Student: What is the target, and where does the binder sit?

Tutor: It is a putative redox-active protein of the C_GCAxxG_C_C family. The binder, a nanobody, sits on a mostly helical surface that includes a short loop. All structures and binding effects here are computed estimates, untested by experiment.

Student: The target sequence is: MGNDVKQAQDYFRNGLYCSQAVLMTFCERYGLDKDTAFKISCGLNSGARCADICGAASGAILVIGLKHGGSKEICNAKTEEFLRSFKDKTSGILCRDILGCDISTEEGRDKAKREGLFGTVCVSAVAGAAKALDELGY

The starting nanobody is: EVQLVESGGGLVQAGESLRLSCAASGSISDNMGMGWYRQPPGKQREGVAAIYPLGFKRYAESVKGRFAISKANAKNTVYLQMNSLRPEDTAVYYCKVVLDLGDYWGQGTQVTVSS

The predicted pose of the binder on its target:
């Protein structure tokens, strides 16, 4: 729990996207340098820029792929296991469901900014993804 | 709120070095994202160097090996050491801090590199 969750939150609060924050916290354990992790996860923010799957969850799925991607069956099972834990911690998987608005639209982004949802809801989603990974042995 | 003051700019000849400083005021965390950006004449502002939390550093390809970003935590100051300067490095250099999802910018300092 402790250090990984704090590290992912610090990354996200202080300059990195949610997907980058989660991946970069775990990536070196599985042979991926932080510079590459920064690059490959960049576009997964804001639910892959279309308010779809949460960027924090996407970052975690990349971590799972680094560890288990050598076997399609194992990777699928581990991903589904993570998603159940993530959904339980965040009450959703999709960016628009977790936020309660669609940040791919100007109206939804304005609402999220006005209500401080990035600093509350998204920070919690980053923490939830990192905590789920910790609990599952990553 | 964070206020940023850049210093150390000036006119130098190609091949020379400069060290830029950015003093931050207000509430400062060891985990703040800090960086330098530059705006060449007639062009858009571009990233030069950054320090992210936990000491992770990135540089623009055009400055790798010549520029070094560093931070003096006790002084709340971020530095940009610029070696082997070239005329294309001529720009207004801006300091940026990211804290708690907020961006803070300095006023900029002019660096002019003559051939």
């Amino acid at each position: 729990m402790g250090n990984d969750v704090k590290q992912a939150q610090d990354y996200f609060r202080n300059g990195l996207y949610c997907s980058q924050a989660v991946l970069m916290t775990f990536c070196e354990r599985y042979g991926l340098d932080k510079d590459t992790a920064f690059k490959i996860s960049c576009g997964l923010n804001s639910g892959a820029r279309c308010a779809d799957i949460c960027g924090a969850a996407s970052g975690a799925i990349l971590v799972i792929g680094l560890k288990h991607g050598g076997s399609k069956e194992i990777c699928n099972a581990k991903t589904e296991e993570f998603l159940r834990s993530f959904k339980d911690k965040t009450s959703g998987i999709l960016c628009r469901d977790i936020l309660g608005c669609d940040i791919s639209t100007e109206e939804g982004r304005d609402k999220a900014k006005r209500e401080g949802l990035f600093g509350t809801v998204c920070v919690s989603a980053v923490a939830g993804a990192a905590k789920a990974l910790d609990e599952l042995g990553y | 709120e964070v206020q940023l003051v850049e210093s150390g700019g000036g006119l130098v000849q190609a091949g020379e070095s400069l060290r830029l400083s950015c003093a931050a005021s207000g509430s400062i965390s060891d985990n703040m994202g800090m960086g330098w950006y530059r705006q060449p004449p007639g062009k858009q502002r571009e990233g030069v160097a950054a320090i992210y939390p936990l000491g992770f550093k990135r540089y623009a390809e055009s400055v790798k090996g010549r520029f070094a970003i560093s931070k003096a935590n006790a002084k709340n100051t971020v530095y940009l050491q610029m070696n082997s300067l070239r005329p294309e490095d001529t720009a207004v250099y801006y300091c940026k801090v990211v804290l708690d999802l907020g961006d803070y910018w300095g006023q900029g300092t002019q660096v002019t590199v003559s051939s």

Numbering runs sequentially along each chain, with no antibody scheme. Mutations are always in the binder, and each mutant is made from and compared with the reference, the best design so far.

Is glutamine in place of Asn31, with tyrosine in place of Phe56, likely to hurt the interaction?

Tutor: No, predicted binding stays about the same, and the reference stands. In CDR1, glutamine keeps the contact with target Asp10 and the backbone hydrogen bond to target Asn14. In CDR2, tyrosine lies against target Met24, Lys34, Asp35 and Phe38 as phenylalanine does, adding a hydrogen bond to that aspartate without evident benefit.

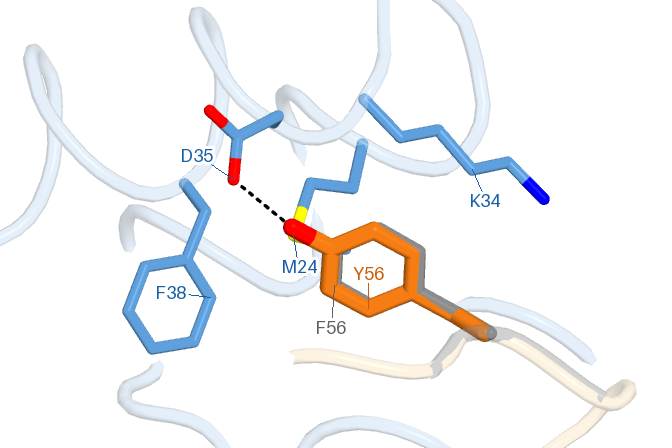
Tyrosine (orange, new) in place of Phe56 (gray, old), with target Met24, Lys34, Asp35 and Phe38 in blue. In every panel, a dashed line is a polar contact in that particular model; the text goes by what most predictions agree on, which may be fewer bonds.

Student: Consider valine in place of Asn31, asparagine in place of Leu54 and threonine in place of Val98. Do they raise, lower or preserve binding?

Tutor: They lower predicted binding sharply. In the reference, Asn31 meets target Asp10 and Asn14, Leu54 meets target Gln7 and Tyr11, and Val98 meets target Asn14 and Gly15. The mutant cannot be placed reliably, so its contacts are unknown.

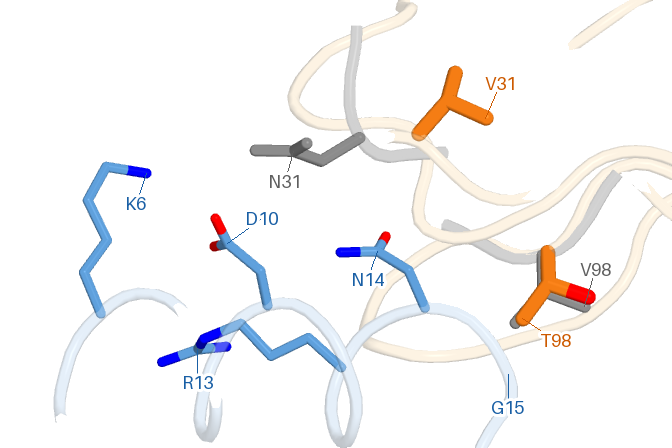
Valine in place of Asn31 and threonine in place of Val98, overlaid on the reference near target Asp10, Asn14 and Gly15.

Student: With only asparagine in place of Leu54 and threonine in place of Val98, is binding tighter or looser?

Tutor: Tighter, by prediction, and this becomes the reference. In CDR2, Asn54 gives up leucine's contact with target Tyr11 but hydrogen-bonds to target Gln7. In CDR3, Thr98, shaped much like valine, still rests against target Asn14 and Gly15. Either mutation could supply the gain. The previous mutant differs only by Val31, suggesting that position needs a polar side chain.

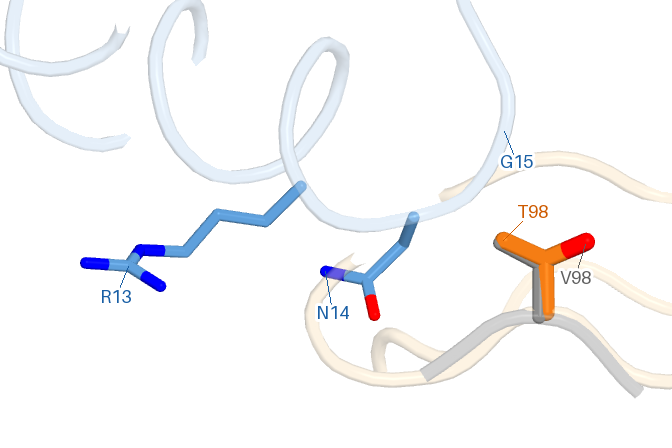
Threonine in place of Val98, with target Arg13, Asn14 and Gly15.

Student: Are alanine in place of Asn54, serine in place of Arg58 and tyrosine in place of Leu101 likely to hurt?

Tutor: Yes, the predicted loss is large, and no dependable complex emerges. Alanine cannot make Asn54's hydrogen bond, serine cannot make Arg58's salt bridge with target Asp35, and tyrosine adds bulk where Leu101 meets target Phe12, Arg13 and Phe118. Their effects cannot be separated here.

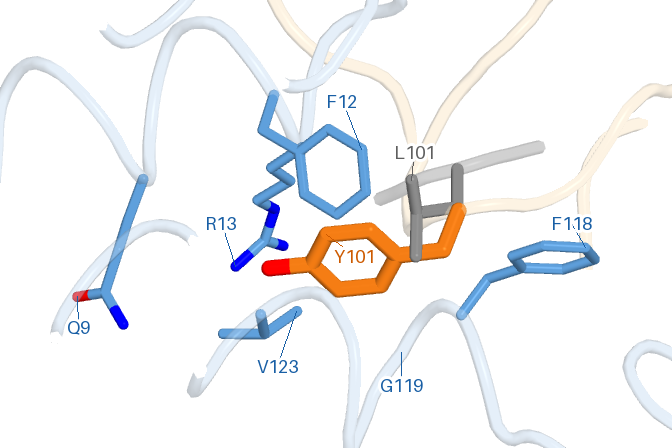
Tyrosine in place of Leu101, with target Phe12, Arg13 and Phe118.

Student: Consider valine in place of Asn31 with asparagine in place of Asp100. What happens to binding?

Tutor: It is predicted to fall steeply, leaving the new contacts uncertain. In this reference, Asn31 hydrogen-bonds to target Asp10, which valine's side chain cannot do. Asp100, in CDR3, has backbone hydrogen bonds with target Arg13 and Asn14. Either mutation might be responsible.

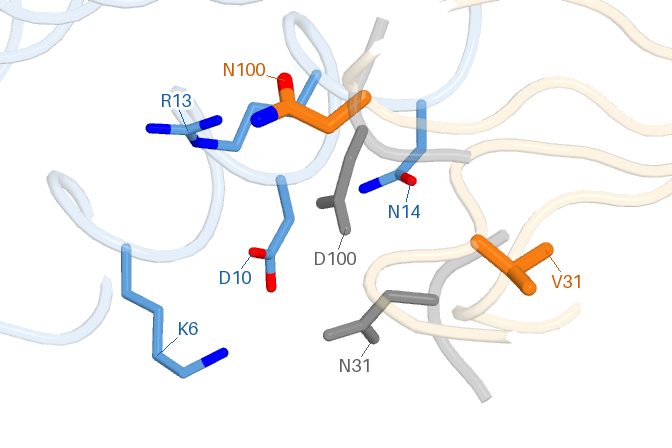
Valine in place of Asn31 and asparagine in place of Asp100, overlaid on the reference near target Asp10, Arg13 and Asn14.

Student: Does asparagine in place of Asp100 alone give tighter or looser binding?

Tutor: Much looser, as modelled, with no trustworthy placement. Asparagine is similar in size and could in principle keep the backbone bonds, so the contacts do not explain this.

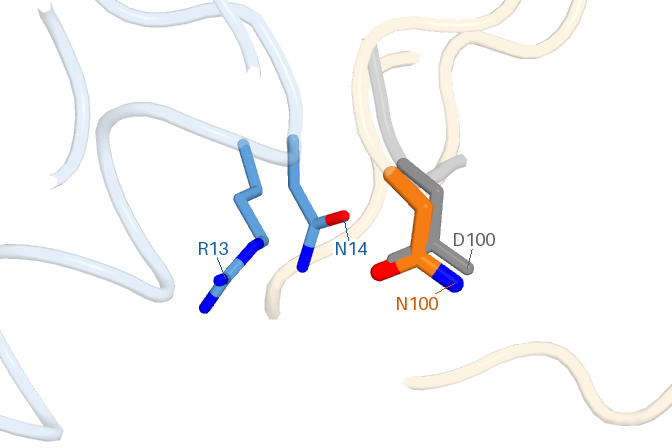
Asparagine in place of Asp100, with target Arg13 and Asn14.

Student: Is glutamine in place of Met32, with tyrosine in place of Asp100, likely to hurt?

Tutor: Yes, it is expected to hurt badly. Met32, in CDR1, only grazes target Asn14, while tyrosine brings a large ring to the position bonded to target Arg13 and Asn14. With the mutant's arrangement unresolved, neither can be singled out.

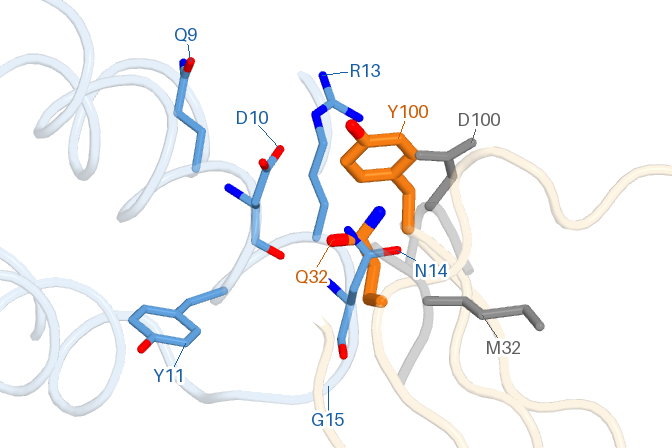
Glutamine in place of Met32 and tyrosine in place of Asp100, overlaid on the reference near target Arg13 and Asn14.

Student: Consider glycine in place of Leu101. Does it raise, lower or preserve binding?

Tutor: It greatly lowers predicted binding, and the binder finds no clear seat. Leu101, in CDR3, nestles against target Phe12, Arg13 and Phe118, and pairs its backbone with that arginine's. Glycine could offer the backbone bond, so lost hydrophobic packing is a plausible cause.

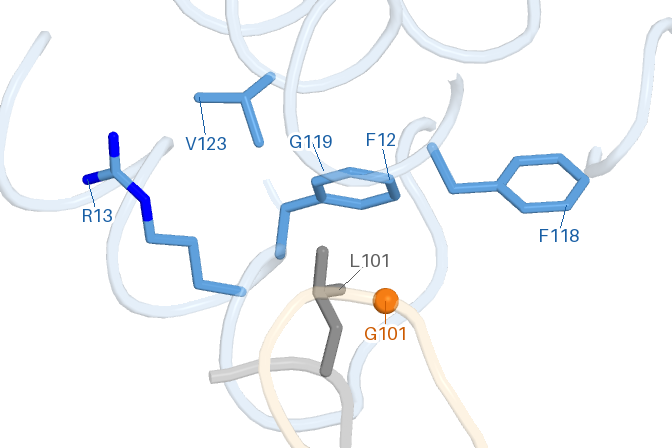
Glycine in place of Leu101, with target Phe12, Arg13 and Phe118.

Student: With phenylalanine in place of Asn54, lysine in place of Phe56 and glutamate in place of Asp100, is binding tighter or looser?

Tutor: Far looser in the prediction, with no reliable new contacts. The mutant removes the amide bonded to target Gln7, swaps a ring for a positive charge near target Lys34, and lengthens the acid beside target Arg13. Any of these could contribute.

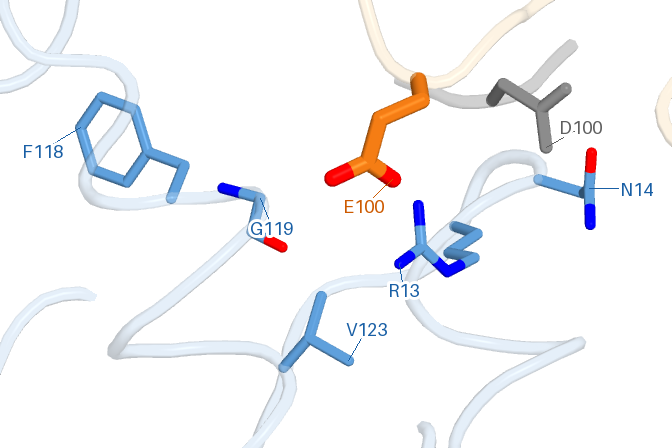
Glutamate in place of Asp100, overlaid on the reference near target Arg13 and Asn14.

Student: Is isoleucine in place of Phe56 likely to hurt?

Tutor: Yes, computed binding is much weaker and the placement doubtful. Phe56 spans target Met24, Lys34, Asp35 and Phe38. Since tyrosine is tolerated there in the starting design, this patch seems to need a broad, flat ring beyond mere hydrophobicity.

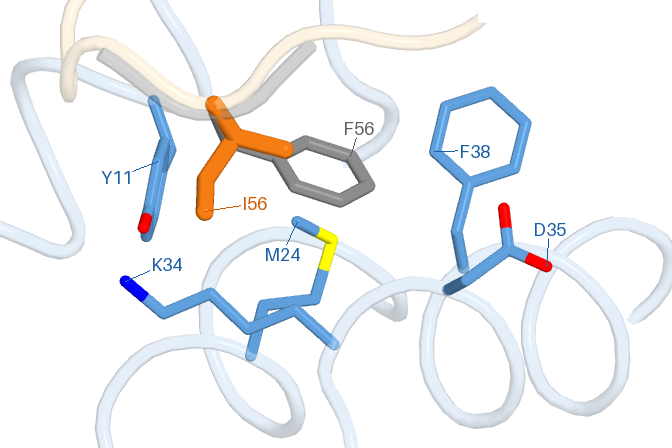
Isoleucine in place of Phe56, overlaid on the reference near target Met24, Lys34, Asp35 and Phe38.

Student: Consider tyrosine in place of Leu101 by itself. Does binding rise, fall or hold?

Tutor: It falls heavily in the model, with no convincing fit. Given the glycine result, the space by target Phe12, Arg13 and Phe118 appears to suit a medium-sized nonpolar side chain. This mutation could also account for the loss in the earlier mutant containing it.

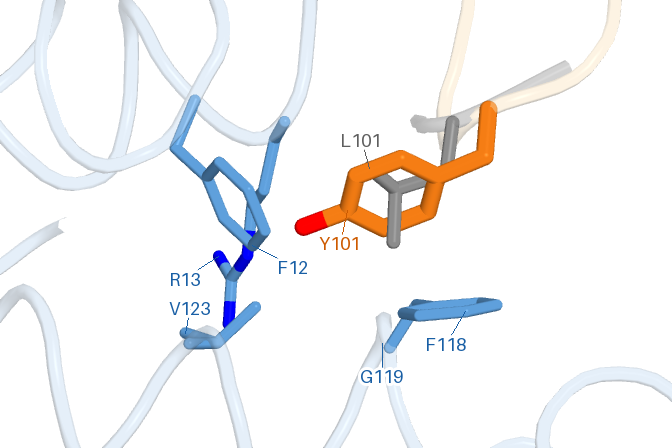
Tyrosine in place of Leu101, with target Phe12, Arg13, Phe118 and Val123.

Student: With valine in place of both Gly33 and Arg58, is binding tighter or looser?

Tutor: Much looser, by prediction, and the geometry is uncertain. Gly33, in CDR1, just brushes target Asn14 and may lack room for a side chain. Arg58, in CDR2, pairs with target Asp35 and leans on target Phe38, and valine has neither its charge nor its reach. Either could matter.

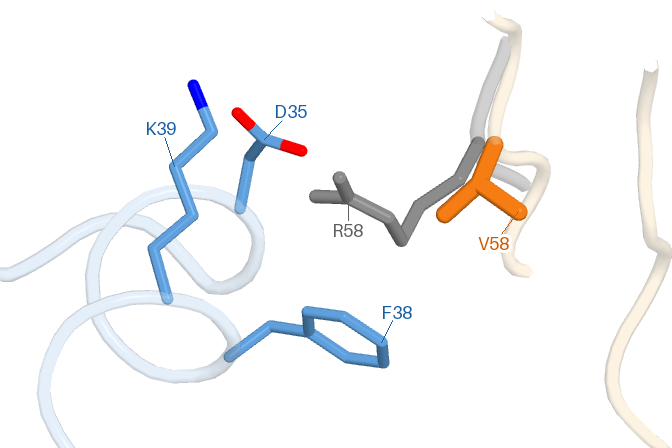
Valine in place of Arg58, overlaid on the reference near target Asp35, Phe38 and Lys39.

Student: Are phenylalanine in place of Tyr52, histidine in place of Phe56 and glutamate in place of Arg58 likely to hurt?

Tutor: Yes, severely, according to the prediction, which gives no firm arrangement. Tyr52, against target Gly15, Leu16 and Phe38, loses its hydroxyl. The ring at 56 becomes smaller and more polar, and glutamate may repel target Asp35. Their shares are unknown.

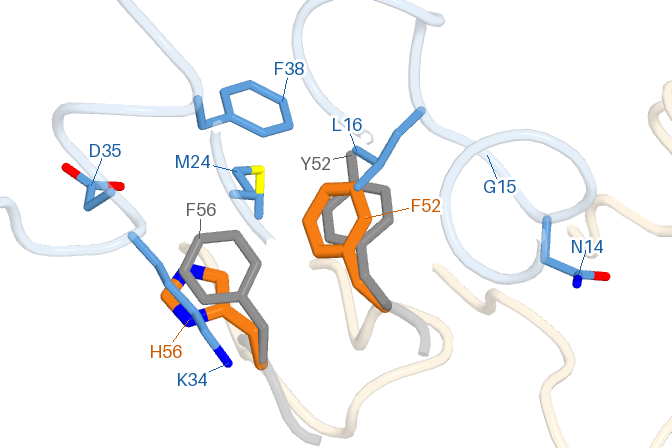
Phenylalanine in place of Tyr52 and histidine in place of Phe56, overlaid on the reference near target Leu16, Met24 and Phe38.

Student: Consider leucine in place of Gly33, arginine in place of Phe56 and lysine in place of Arg58. How does binding respond?

Tutor: It is predicted to drop a long way, and the new contacts cannot be read. Lysine keeps a positive charge for target Asp35, but the ring beside target Met24 is gone and position 33 gains bulk. That fits a need for the ring without isolating it.

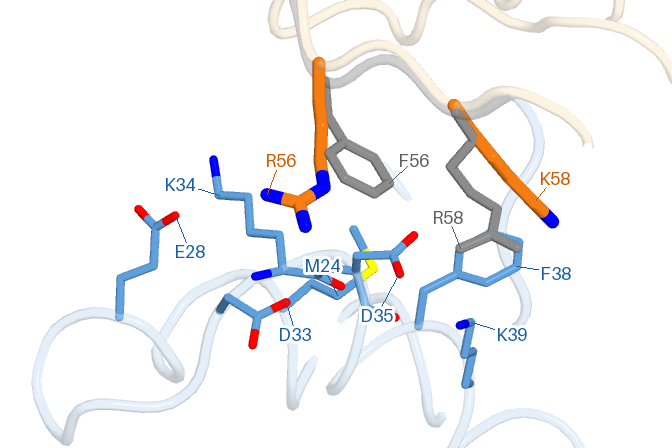
Arginine in place of Phe56 and lysine in place of Arg58, overlaid on the reference near target Met24, Lys34, Asp35 and Phe38.

Student: With threonine in place of Ile28, aspartate in place of Ser29 and asparagine in place of Asp100, is binding tighter or looser?

Tutor: Tighter, as predicted, and all three enter the reference. Positions 28 and 29, in CDR1, make no lasting target contact before or after, and Asn100 keeps the backbone bonds with target Arg13 and Asn14. Since Asn100 alone is strongly unfavorable, one or both CDR1 mutations apparently change its effect. The contacts do not show how.

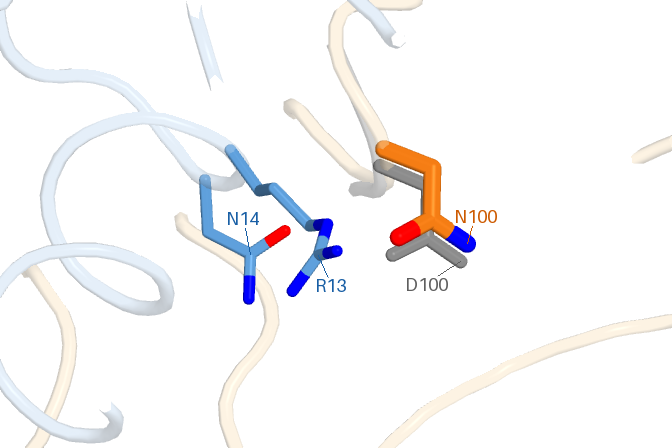
Asparagine in place of Asp100, with target Arg13 and Asn14.

Student: Is aspartate in place of Gly55 likely to hurt?

Tutor: No, it is predicted to help, and this mutant becomes the reference. This CDR2 position has no consistent target contact with either residue. An effect on loop shape or overall charge is possible, but conjectural.

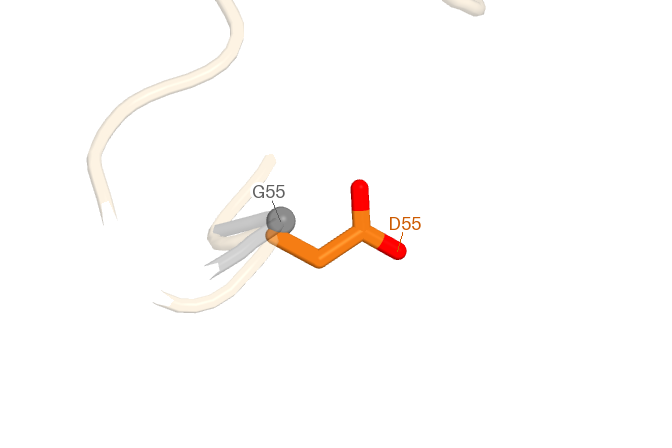
Aspartate in place of Gly55, with no target residue near enough to draw.

Student: Which design is best overall?

Tutor: That one, carrying Thr28, Asp29, Asn54, Asp55, Thr98 and Asn100. It is predicted to bind far better than the start, with moderate confidence in its modelled interface.

Its sequence is: EVQLVESGGGLVQAGESLRLSCAASGSTDDNMGMGWYRQPPGKQREGVAAIYPNDFKRYAESVKGRFAISKANAKNTVYLQMNSLRPEDTAVYYCKVTLNLGDYWGQGTQVTVSS

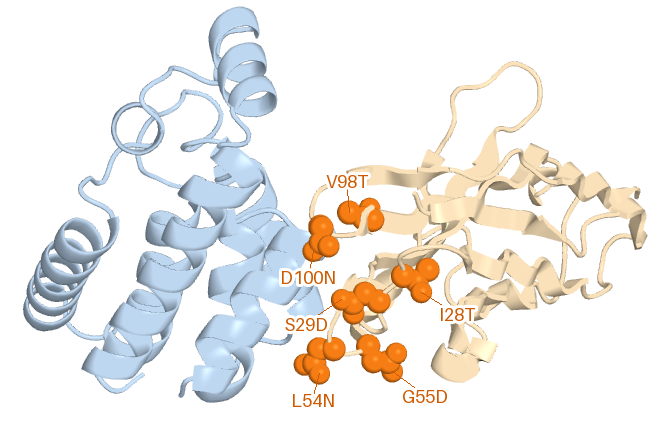
The final complex, with the target pale blue, the binder pale orange and side chains differing from the start as orange spheres.

Student: What does this target want from a binder?

Tutor: The predictions favor leucine at binder position 101, against target Phe12, Arg13 and Phe118, and phenylalanine or tyrosine at 56, against target Met24, Lys34, Asp35 and Phe38. They favor an amide at 31 beside target Asp10, and backbone hydrogen bonds from CDR3 to target Arg13 and Asn14.

The best design also keeps Tyr52 on the target's loop, Pro53 against target Tyr11 and Arg58 paired with target Asp35, though none is tested alone. Small polar residues at 54 and 98 are favored as a pair, as is aspartate at 55, outside the direct contacts.

The predictions argue against valine at 31, isoleucine at 56, and glycine or tyrosine at 101. Replacing Asp100 is risky, with asparagine favored only alongside Thr28 and Asp29.